# Editing a minibinder against an Aeromonas helix-turn-helix transcriptional regulator

Target, the Aeromonas regulator: METQANTSPRFIRMKEVCRKTGLAKSSIYDRVNAKTFPQPIRIGDRAVAFVESEVDAWMADIMAASRPQAPAEQTAQRIHKPAAWHGGVCDE

Starting binder: SLYALAVEFIRNHPEQMLMLMDEAREEEKEGNYEQNGIMVYVLEKNAPELGAFARRIYEENGGKMSADDFIYRVFGMSVDEVQKIIDEAQ

Backbone model:
């Protein structure tokens, strides 16, 4: 499709994963085993790495789960703006 | 046997075992042998009898031995043999 999304993969090793997420190394091993963290990929005969965008996505999921959407949906509906000008591009 | 438990662990957790060995190699380049302790932690959670044995070896001298030597003493295998099992499980 268009120009490549600006999402060139970046491989990061365990030290950077720990720094980025704030998790202890043991916690990362636990989460990988439980399939609740991005799985590492093989980048060599005996070497692995994590894909940074996958770690970022995991962090985004954690942030969303820690901050559930506020129950303000009723008020937002009452404000309603069916004629709100979303430029006609807000659907789908 | 402890050997059979080691084979079972590697077959069920090939990604974790690969991670443990890879990280140990990187840390040892800097003179750090503490990755063996992480291996003990992982084993204690996933293969308790093997983990208890690994804990004993670690406390005796495993924090000062290479991961290759530690794996050999705990698993009864060379790193090459472990790698073969990992490759077959993936």
């Amino acid at each position: 499709m268009e120009t490549q999304a600006n999402t060139s993969p970046r491989f990061i090793r365990m030290k950077e994963v720990c720094r980025k997420t704030g998790l202890a190394k043991s916690s990362i091993y636990d989460r990988v085993n439980a399939k609740t963290f991005p799985q590492p990929i093989r980048i060599g005969d005996r070497a692995v790495a994590f894909v940074e965008s996958e770690v970022d996505a995991w962090m985004a999921d954690i942030m969303a789960a820690s901050r559930p959407q506020a129950p303000a949906e009723q008020t937002a509906q009452r404000i309603h703006k069916p004629a709100a000008w979303h430029g006609g591009v807000c659907d789908e | 046997s402890l050997y059979a438990l080691a084979v079972e662990f590697i077959r069920n957790h090939p990604e974790q075992m690969l991670m443990l060995m890879d990280e140990a190699r990187e840390e040892e380049k800097e003179g750090n042998y503490e990755q063996n302790g992480i291996m003990v932690y992982v084993l204690e959670k996933n293969a308790p009898e093997l983990g208890a044995f690994a804990r004993r070896i670690y406390e005796e001298n495993g924090g000062k031995m290479s991961a290759d030597d530690f794996i050999y003493r705990v698993f009864g295998m060379s790193v090459d043999e472990v790698q073969k099992i990992i490759d077959e499980a993936q």

All structures and binding outcomes here are computed predictions, not assay results.

## The binder's second and third helices

Problem: Do the binder edits Glu8 to Ser, Gln16 to Glu and Glu23 to Asp affect binding? Glu8, in helix 1, has no steady contact. In helix 2, Gln16 touches target Tyr29 and Asn33, while Glu23 meets target Met14 and salt-bridges target Lys25.

Solution: They seem to: predicted binding improves. Ser8 remains uninvolved, Glu16 hydrogen-bonds to target Asn33, and Asp23 trades the salt bridge for a hydrogen bond to target Tyr29. No single edit can be credited. All three carry forward into the reference, the best design so far.

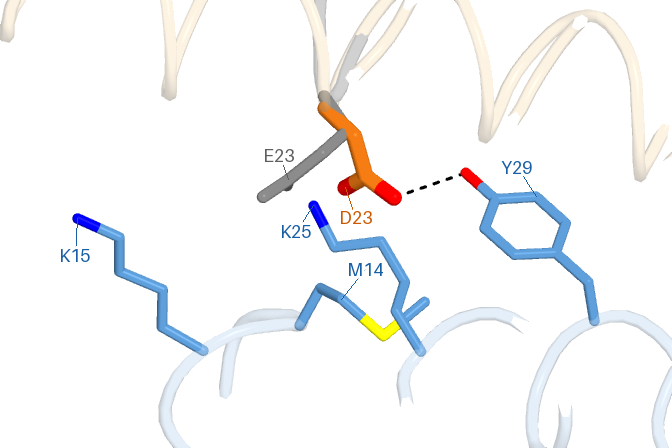
Glu23 to Asp near target Met14, Lys25 and Tyr29, with the old side chain gray, the new orange and target residues blue. Throughout, dashed lines are the polar contacts of just the one model drawn; the text counts only contacts that most of the models share.

Problem: Would Leu18 to Ser, Ile38 to Leu and Gln90 to Trp give a better binder? Leu18 rests against target Arg42, Arg46 and Val48, and Ile38, in helix 3, against target Lys25 and Tyr29. The terminal Gln90 hydrogen-bonds to target Arg42.

Solution: No, an equivalent one is predicted, so the reference stays. Ser18 loses most contact, while Trp90 covers target Pro40, Ile41, Arg42 and Val48, and Leu38 adds target Ser26. Gains and losses may cancel.

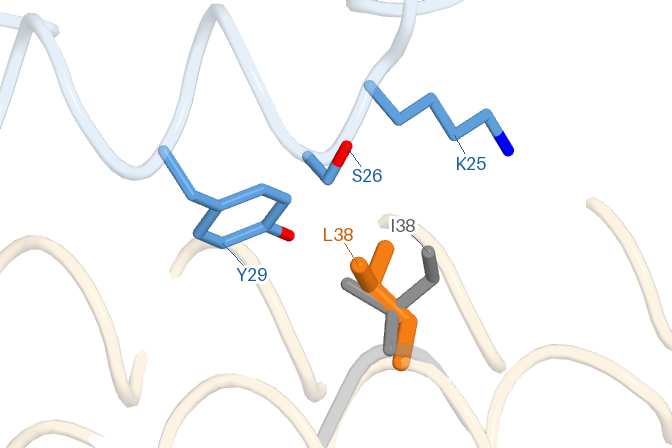
Ile38 to Leu beside target Lys25, Ser26 and Tyr29.

Problem: What do Leu20 to Phe, Asp23 to Arg and Glu26 to Asp do to the interaction? Along helix 2, Leu20 and Asp23 engage target Tyr29, and Glu26 grazes target Arg13.

Solution: They are predicted to loosen it greatly, and no reliable binding arrangement emerges. Phenylalanine may crowd target Tyr29, or arginine may repel target Lys25.

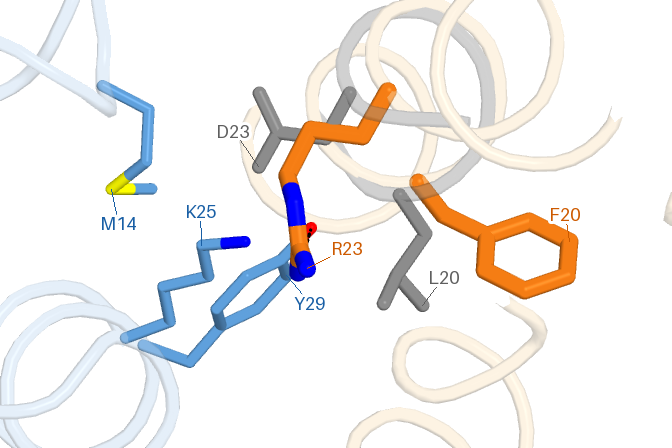
Asp23 to Arg and Leu20 to Phe, with target Met14, Lys25 and Tyr29.

Problem: Would Glu27 to Asp, Tyr41 to Met and Asp87 to Asn hurt binding? Glu27 and Asp87 salt-bridge target Lys25 and Arg42, respectively. Tyr41 lies against target Ser26 and hydrogen-bonds to target Asp30.

Solution: Yes, they are predicted to hurt. Asp27 keeps its bridge and Asn87 makes a hydrogen bond instead, but Met41 only brushes target Ser26. Losing the tyrosine's ring and hydroxyl plausibly contributes.

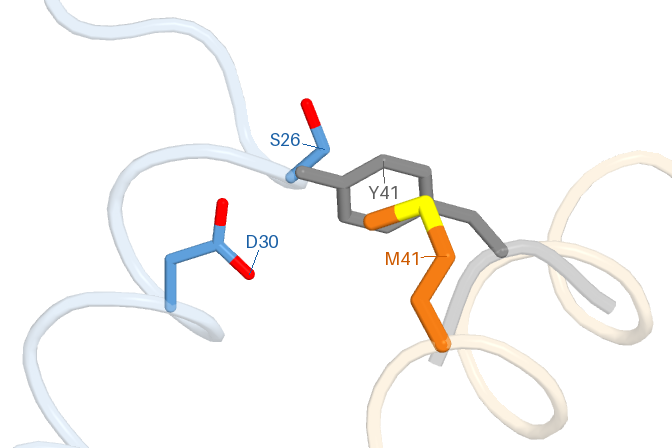
Tyr41 to Met beside target Ser26 and Asp30.

## Around target Tyr29 and Asp30

Problem: Before Ile38 to Asp goes on the order sheet, does it hurt binding? Ile38 sits against target Lys25 and Tyr29.

Solution: No, it is predicted to be essentially neutral, and is not kept. Asp38 touches the same residues. Binder Asp23 gains a salt bridge to target Lys25, perhaps offsetting lost hydrogen bonds, including those from the binder's backbone to target Tyr29.

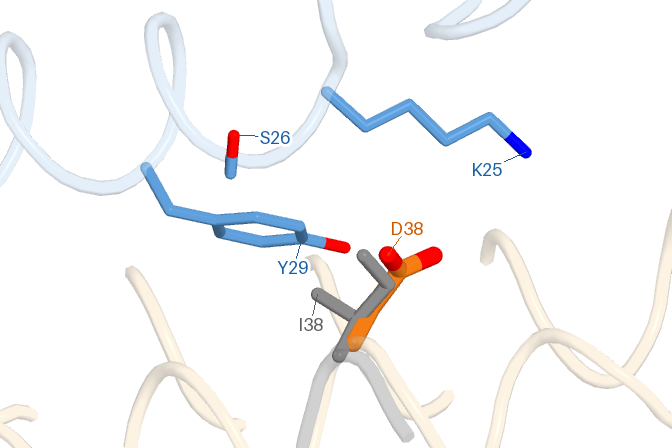
Ile38 to Asp beside target Lys25, Ser26 and Tyr29.

Problem: Is the variant with Met19 to Trp, Asp22 to Lys and Asp80 to Tyr a downgrade? Met19 nestles among target Tyr29, Val32, Pro40 and Val48. Asp22 salt-bridges target Arg13, and Asp80, in helix 6, target Arg46.

Solution: Yes, a large predicted downgrade, with no dependable pose. Likely causes include tryptophan's bulk and the removal of acids facing target arginines.

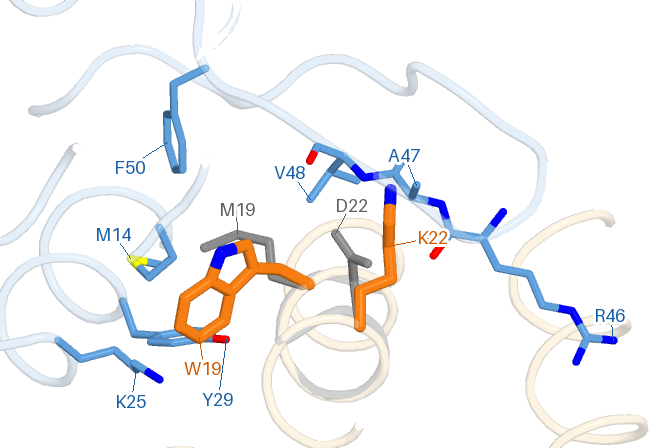
Met19 to Trp and Asp22 to Lys, laid onto the reference's pose, near target Met14, Tyr29, Arg46 and Val48.

Problem: Does Leu20 to Lys affect binding? Leu20 leans on target Tyr29 and hydrogen-bonds to it through the backbone.

Solution: It seems to: predicted binding weakens sharply, and the binder cannot be placed confidently. A charge probably suits this spot against an aromatic ring poorly.

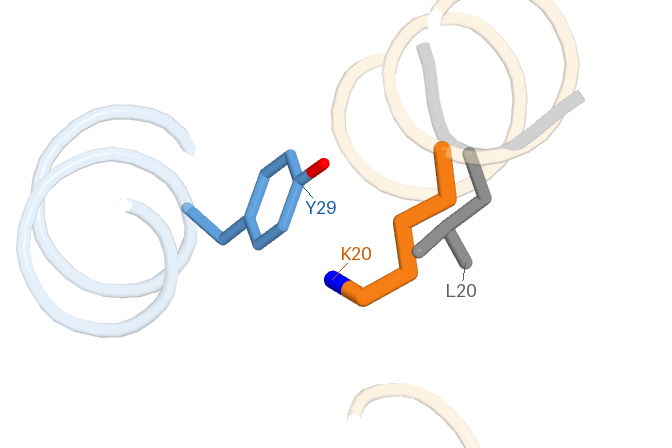
Leu20 to Lys with target Tyr29.

Problem: Would Leu20 to Ile, Glu26 to Pro and Lys45 to Glu give a better binder? Leu20 contacts target Tyr29, Glu26 grazes target Arg13, and Lys45, in helix 3, salt-bridges target Asp30.

Solution: No, a worse one is predicted. Ile20 preserves leucine's contacts, but Glu45 brings a like charge close to target Asp30. Repulsion may be responsible, or Pro26 may strain helix 2.

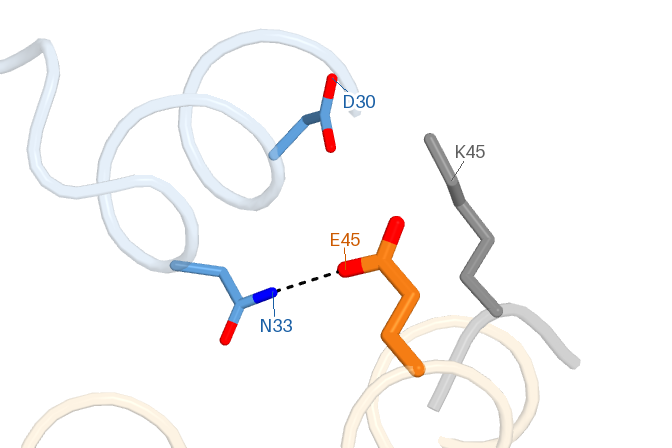
Lys45 to Glu near target Asp30 and Asn33.

Problem: What do Glu16 to Tyr, Glu26 to Asp and Lys45 to Arg do to the interaction? The old residues respectively hydrogen-bond to target Asn33, skim target Arg13 and pair with target Asp30.

Solution: They loosen it greatly in the prediction. Yet Tyr16 touches target Tyr29 and Asn33, Asp26 bridges to target Arg13, and Arg45 keeps the pairing. Although binder Leu20 loses its backbone hydrogen bond, the contacts do not explain so large a drop.

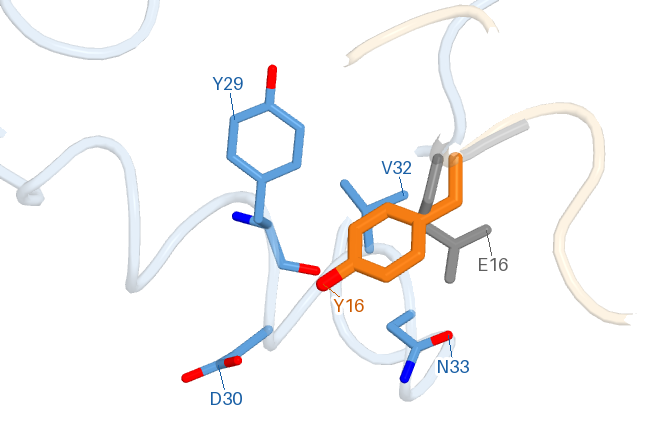
Glu16 to Tyr among target Tyr29, Asp30, Val32 and Asn33.

## The target's basic residues and the Val32 patch

Problem: Would Asp22 to Thr, Glu27 to Tyr and Glu30 to Asp hurt binding? These helix 2 acids salt-bridge target Arg13, Lys25 and Lys15, respectively.

Solution: Yes, they are expected to hurt. Thr22 hydrogen-bonds to the target's backbone and Tyr27 lies against both lysines, but only binder Asp30 retains a salt bridge. Poorer charge matching is the likely cost.

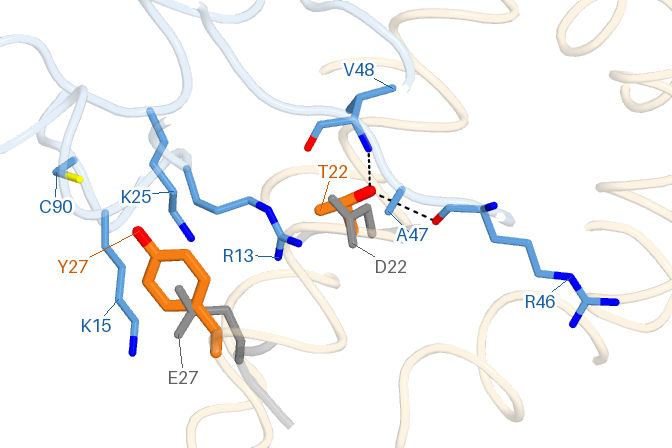
Asp22 to Thr and Glu27 to Tyr near target Arg13, Lys15, Lys25, Arg46 and Val48.

Problem: Before Glu16 to Leu is ordered, does it hurt binding? Glu16 touches and hydrogen-bonds to target Asn33.

Solution: No, it is actually predicted to help, and this variant becomes the reference. Leu16 gives up the hydrogen bond but settles against target Val32 as well as Asn33. Covering the nonpolar valine probably outweighs a polar bond for which water competes.

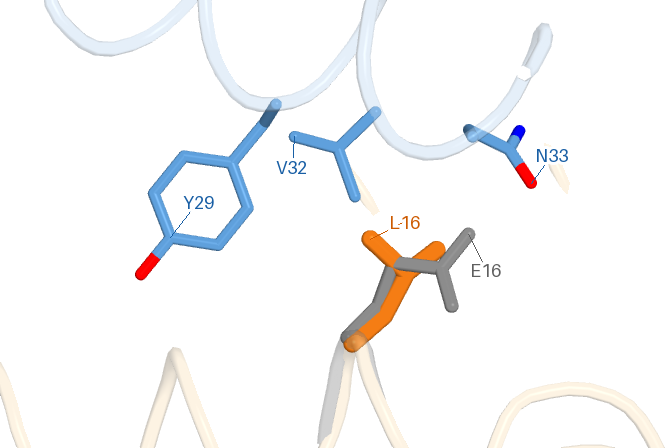
Glu16 to Leu beside target Tyr29, Val32 and Asn33.

Problem: Is the variant with Met19 to Phe, Tyr41 to Val and Asp80 to Asn a downgrade from this reference? Met19 touches target Tyr29, Val32 and Pro40, Tyr41 meets target Ser26 and Asp30, and Asp80 bridges to target Arg46.

Solution: Yes, a large computed downgrade. Phe19 reaches target Met14, Val48 and Phe50 but leaves Val32. Val41 has no steady contact, and Asn80 makes only a hydrogen bond. Any of these shifts could contribute.

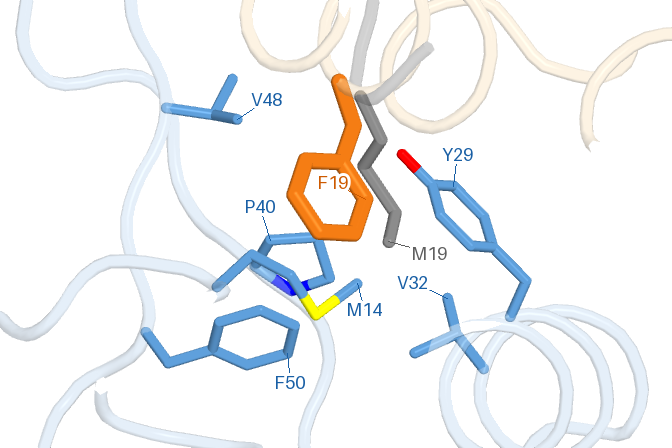
Met19 to Phe among target Met14, Tyr29, Val32, Pro40, Val48 and Phe50.

## Binder helix 3 along target Ser26, Asp30 and Asn33

Problem: Does Asn46 to Asp affect binding? Asn46 hydrogen-bonds to target Asn33.

Solution: It doesn't appear to in the prediction, so the reference stands. Asp46 keeps the bond, presumably because a similarly sized side chain can still accept it.

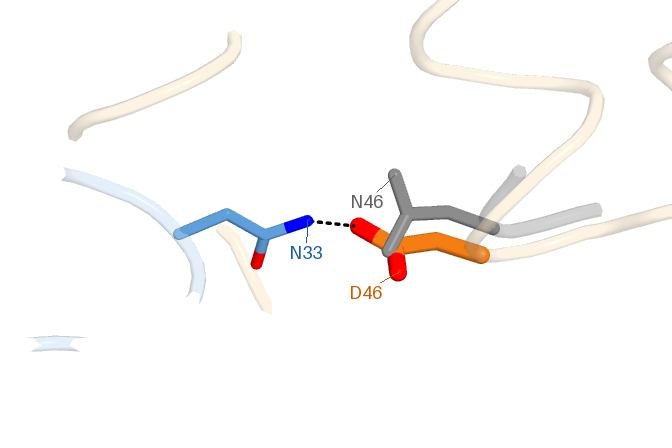
Asn46 to Asp beside target Asn33.

Problem: Would Tyr41 to Arg give a better binder? Tyr41 covers target Ser26 and Asp30, hydrogen-bonding to the latter.

Solution: No, a worse one is predicted. Arg41 only skims both residues and forms no salt bridge. The tyrosine's fit seems to matter more than an opposite charge.

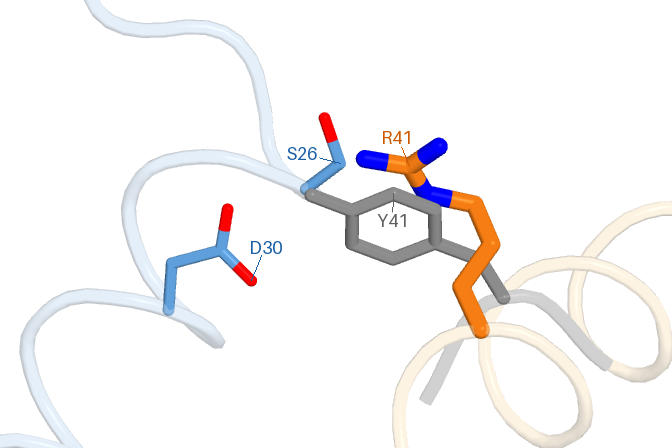
Tyr41 to Arg beside target Ser26 and Asp30.

Problem: What do Tyr41 to Lys, Lys45 to Arg and Asn46 to Lys do to the interaction? Tyr41 and Lys45 both hold target Asp30, while Asn46 bonds to target Asn33.

Solution: They are predicted to loosen it severely. Arg45 keeps the salt bridge, but Lys41 loses steady contact and Lys46 scarcely reaches target Asn33. Long, flexible lysines apparently replace those hydrogen-bonding partners poorly.

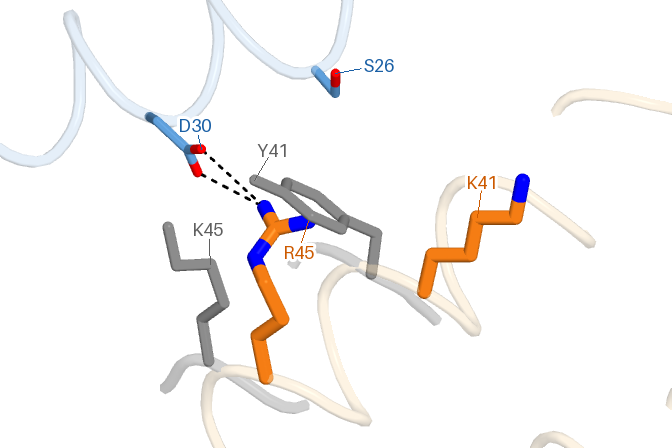
Lys45 to Arg and Tyr41 to Lys near target Ser26 and Asp30.

## Binder helix 2 near target Arg13, Met14 and Val48

Problem: Would Asp23 to Phe hurt binding? Asp23 touches target Met14 and hydrogen-bonds to target Tyr29.

Solution: Yes, it is predicted to hurt. Phe23 contacts target Arg13, Met14, Val48 and Phe50, but target Tyr29 loses its hydrogen bonds to this side chain and to the binder's backbone. Extra packing seemingly cannot replace a polar partner here.

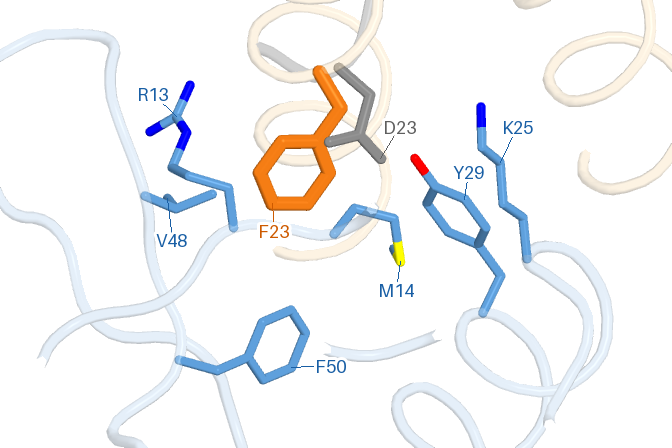
Asp23 to Phe among target Arg13, Met14, Tyr29, Val48 and Phe50.

Problem: Before Asp22 to Leu is ordered, does it hurt binding? Asp22 salt-bridges target Arg13, touches target Ala47 and Val48, and hydrogen-bonds to the latter's backbone.

Solution: Yes, predicted binding suffers greatly. Leu22 rests against target Arg46, Ala47 and Val48 but makes neither polar bond, which probably explains the loss.

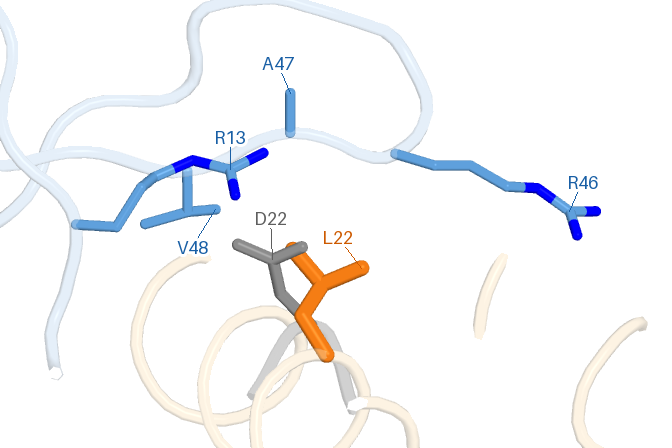
Asp22 to Leu near target Arg13, Arg46, Ala47 and Val48.

## The whole interface

The best design carries Glu8 to Ser, Gln16 to Leu (by way of Glu) and Glu23 to Asp, and is predicted to bind far better than the start.

Final binder: SLYALAVSFIRNHPELMLMLMDDAREEEKEGNYEQNGIMVYVLEKNAPELGAFARRIYEENGGKMSADDFIYRVFGMSVDEVQKIIDEAQ

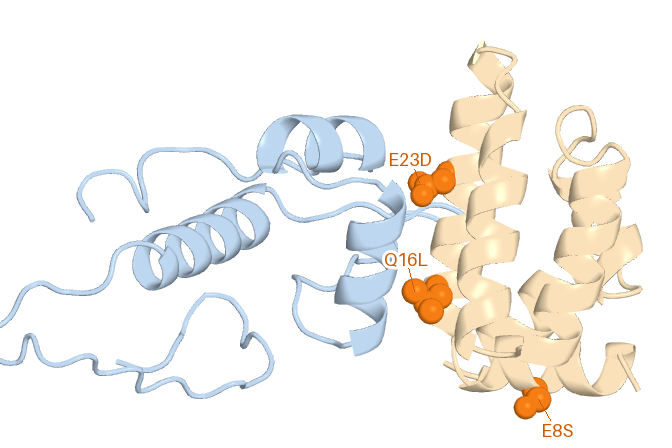
The final complex, with the target pale blue, the binder pale orange and side chains that differ from the start as orange spheres.

On binder helix 2, the predictions favor nonpolar Leu16, Met19 and Leu20 around target Tyr29 and Val32. They also favor Asp22 for target Arg13 and the Val48 backbone, and Asp23 for target Tyr29. On helix 3, they favor Tyr41 over target Ser26 and Asp30. Combined edits suggest, less firmly, keeping binder position 45 positive and positions 27, 80 and 87 acidic. Binder positions 38 and 46 both tolerate aspartate.

The predictions argue against lysine at binder position 20, hydrophobic replacements for the acids at 22 and 23, and trading Tyr41 for a flexible positive side chain.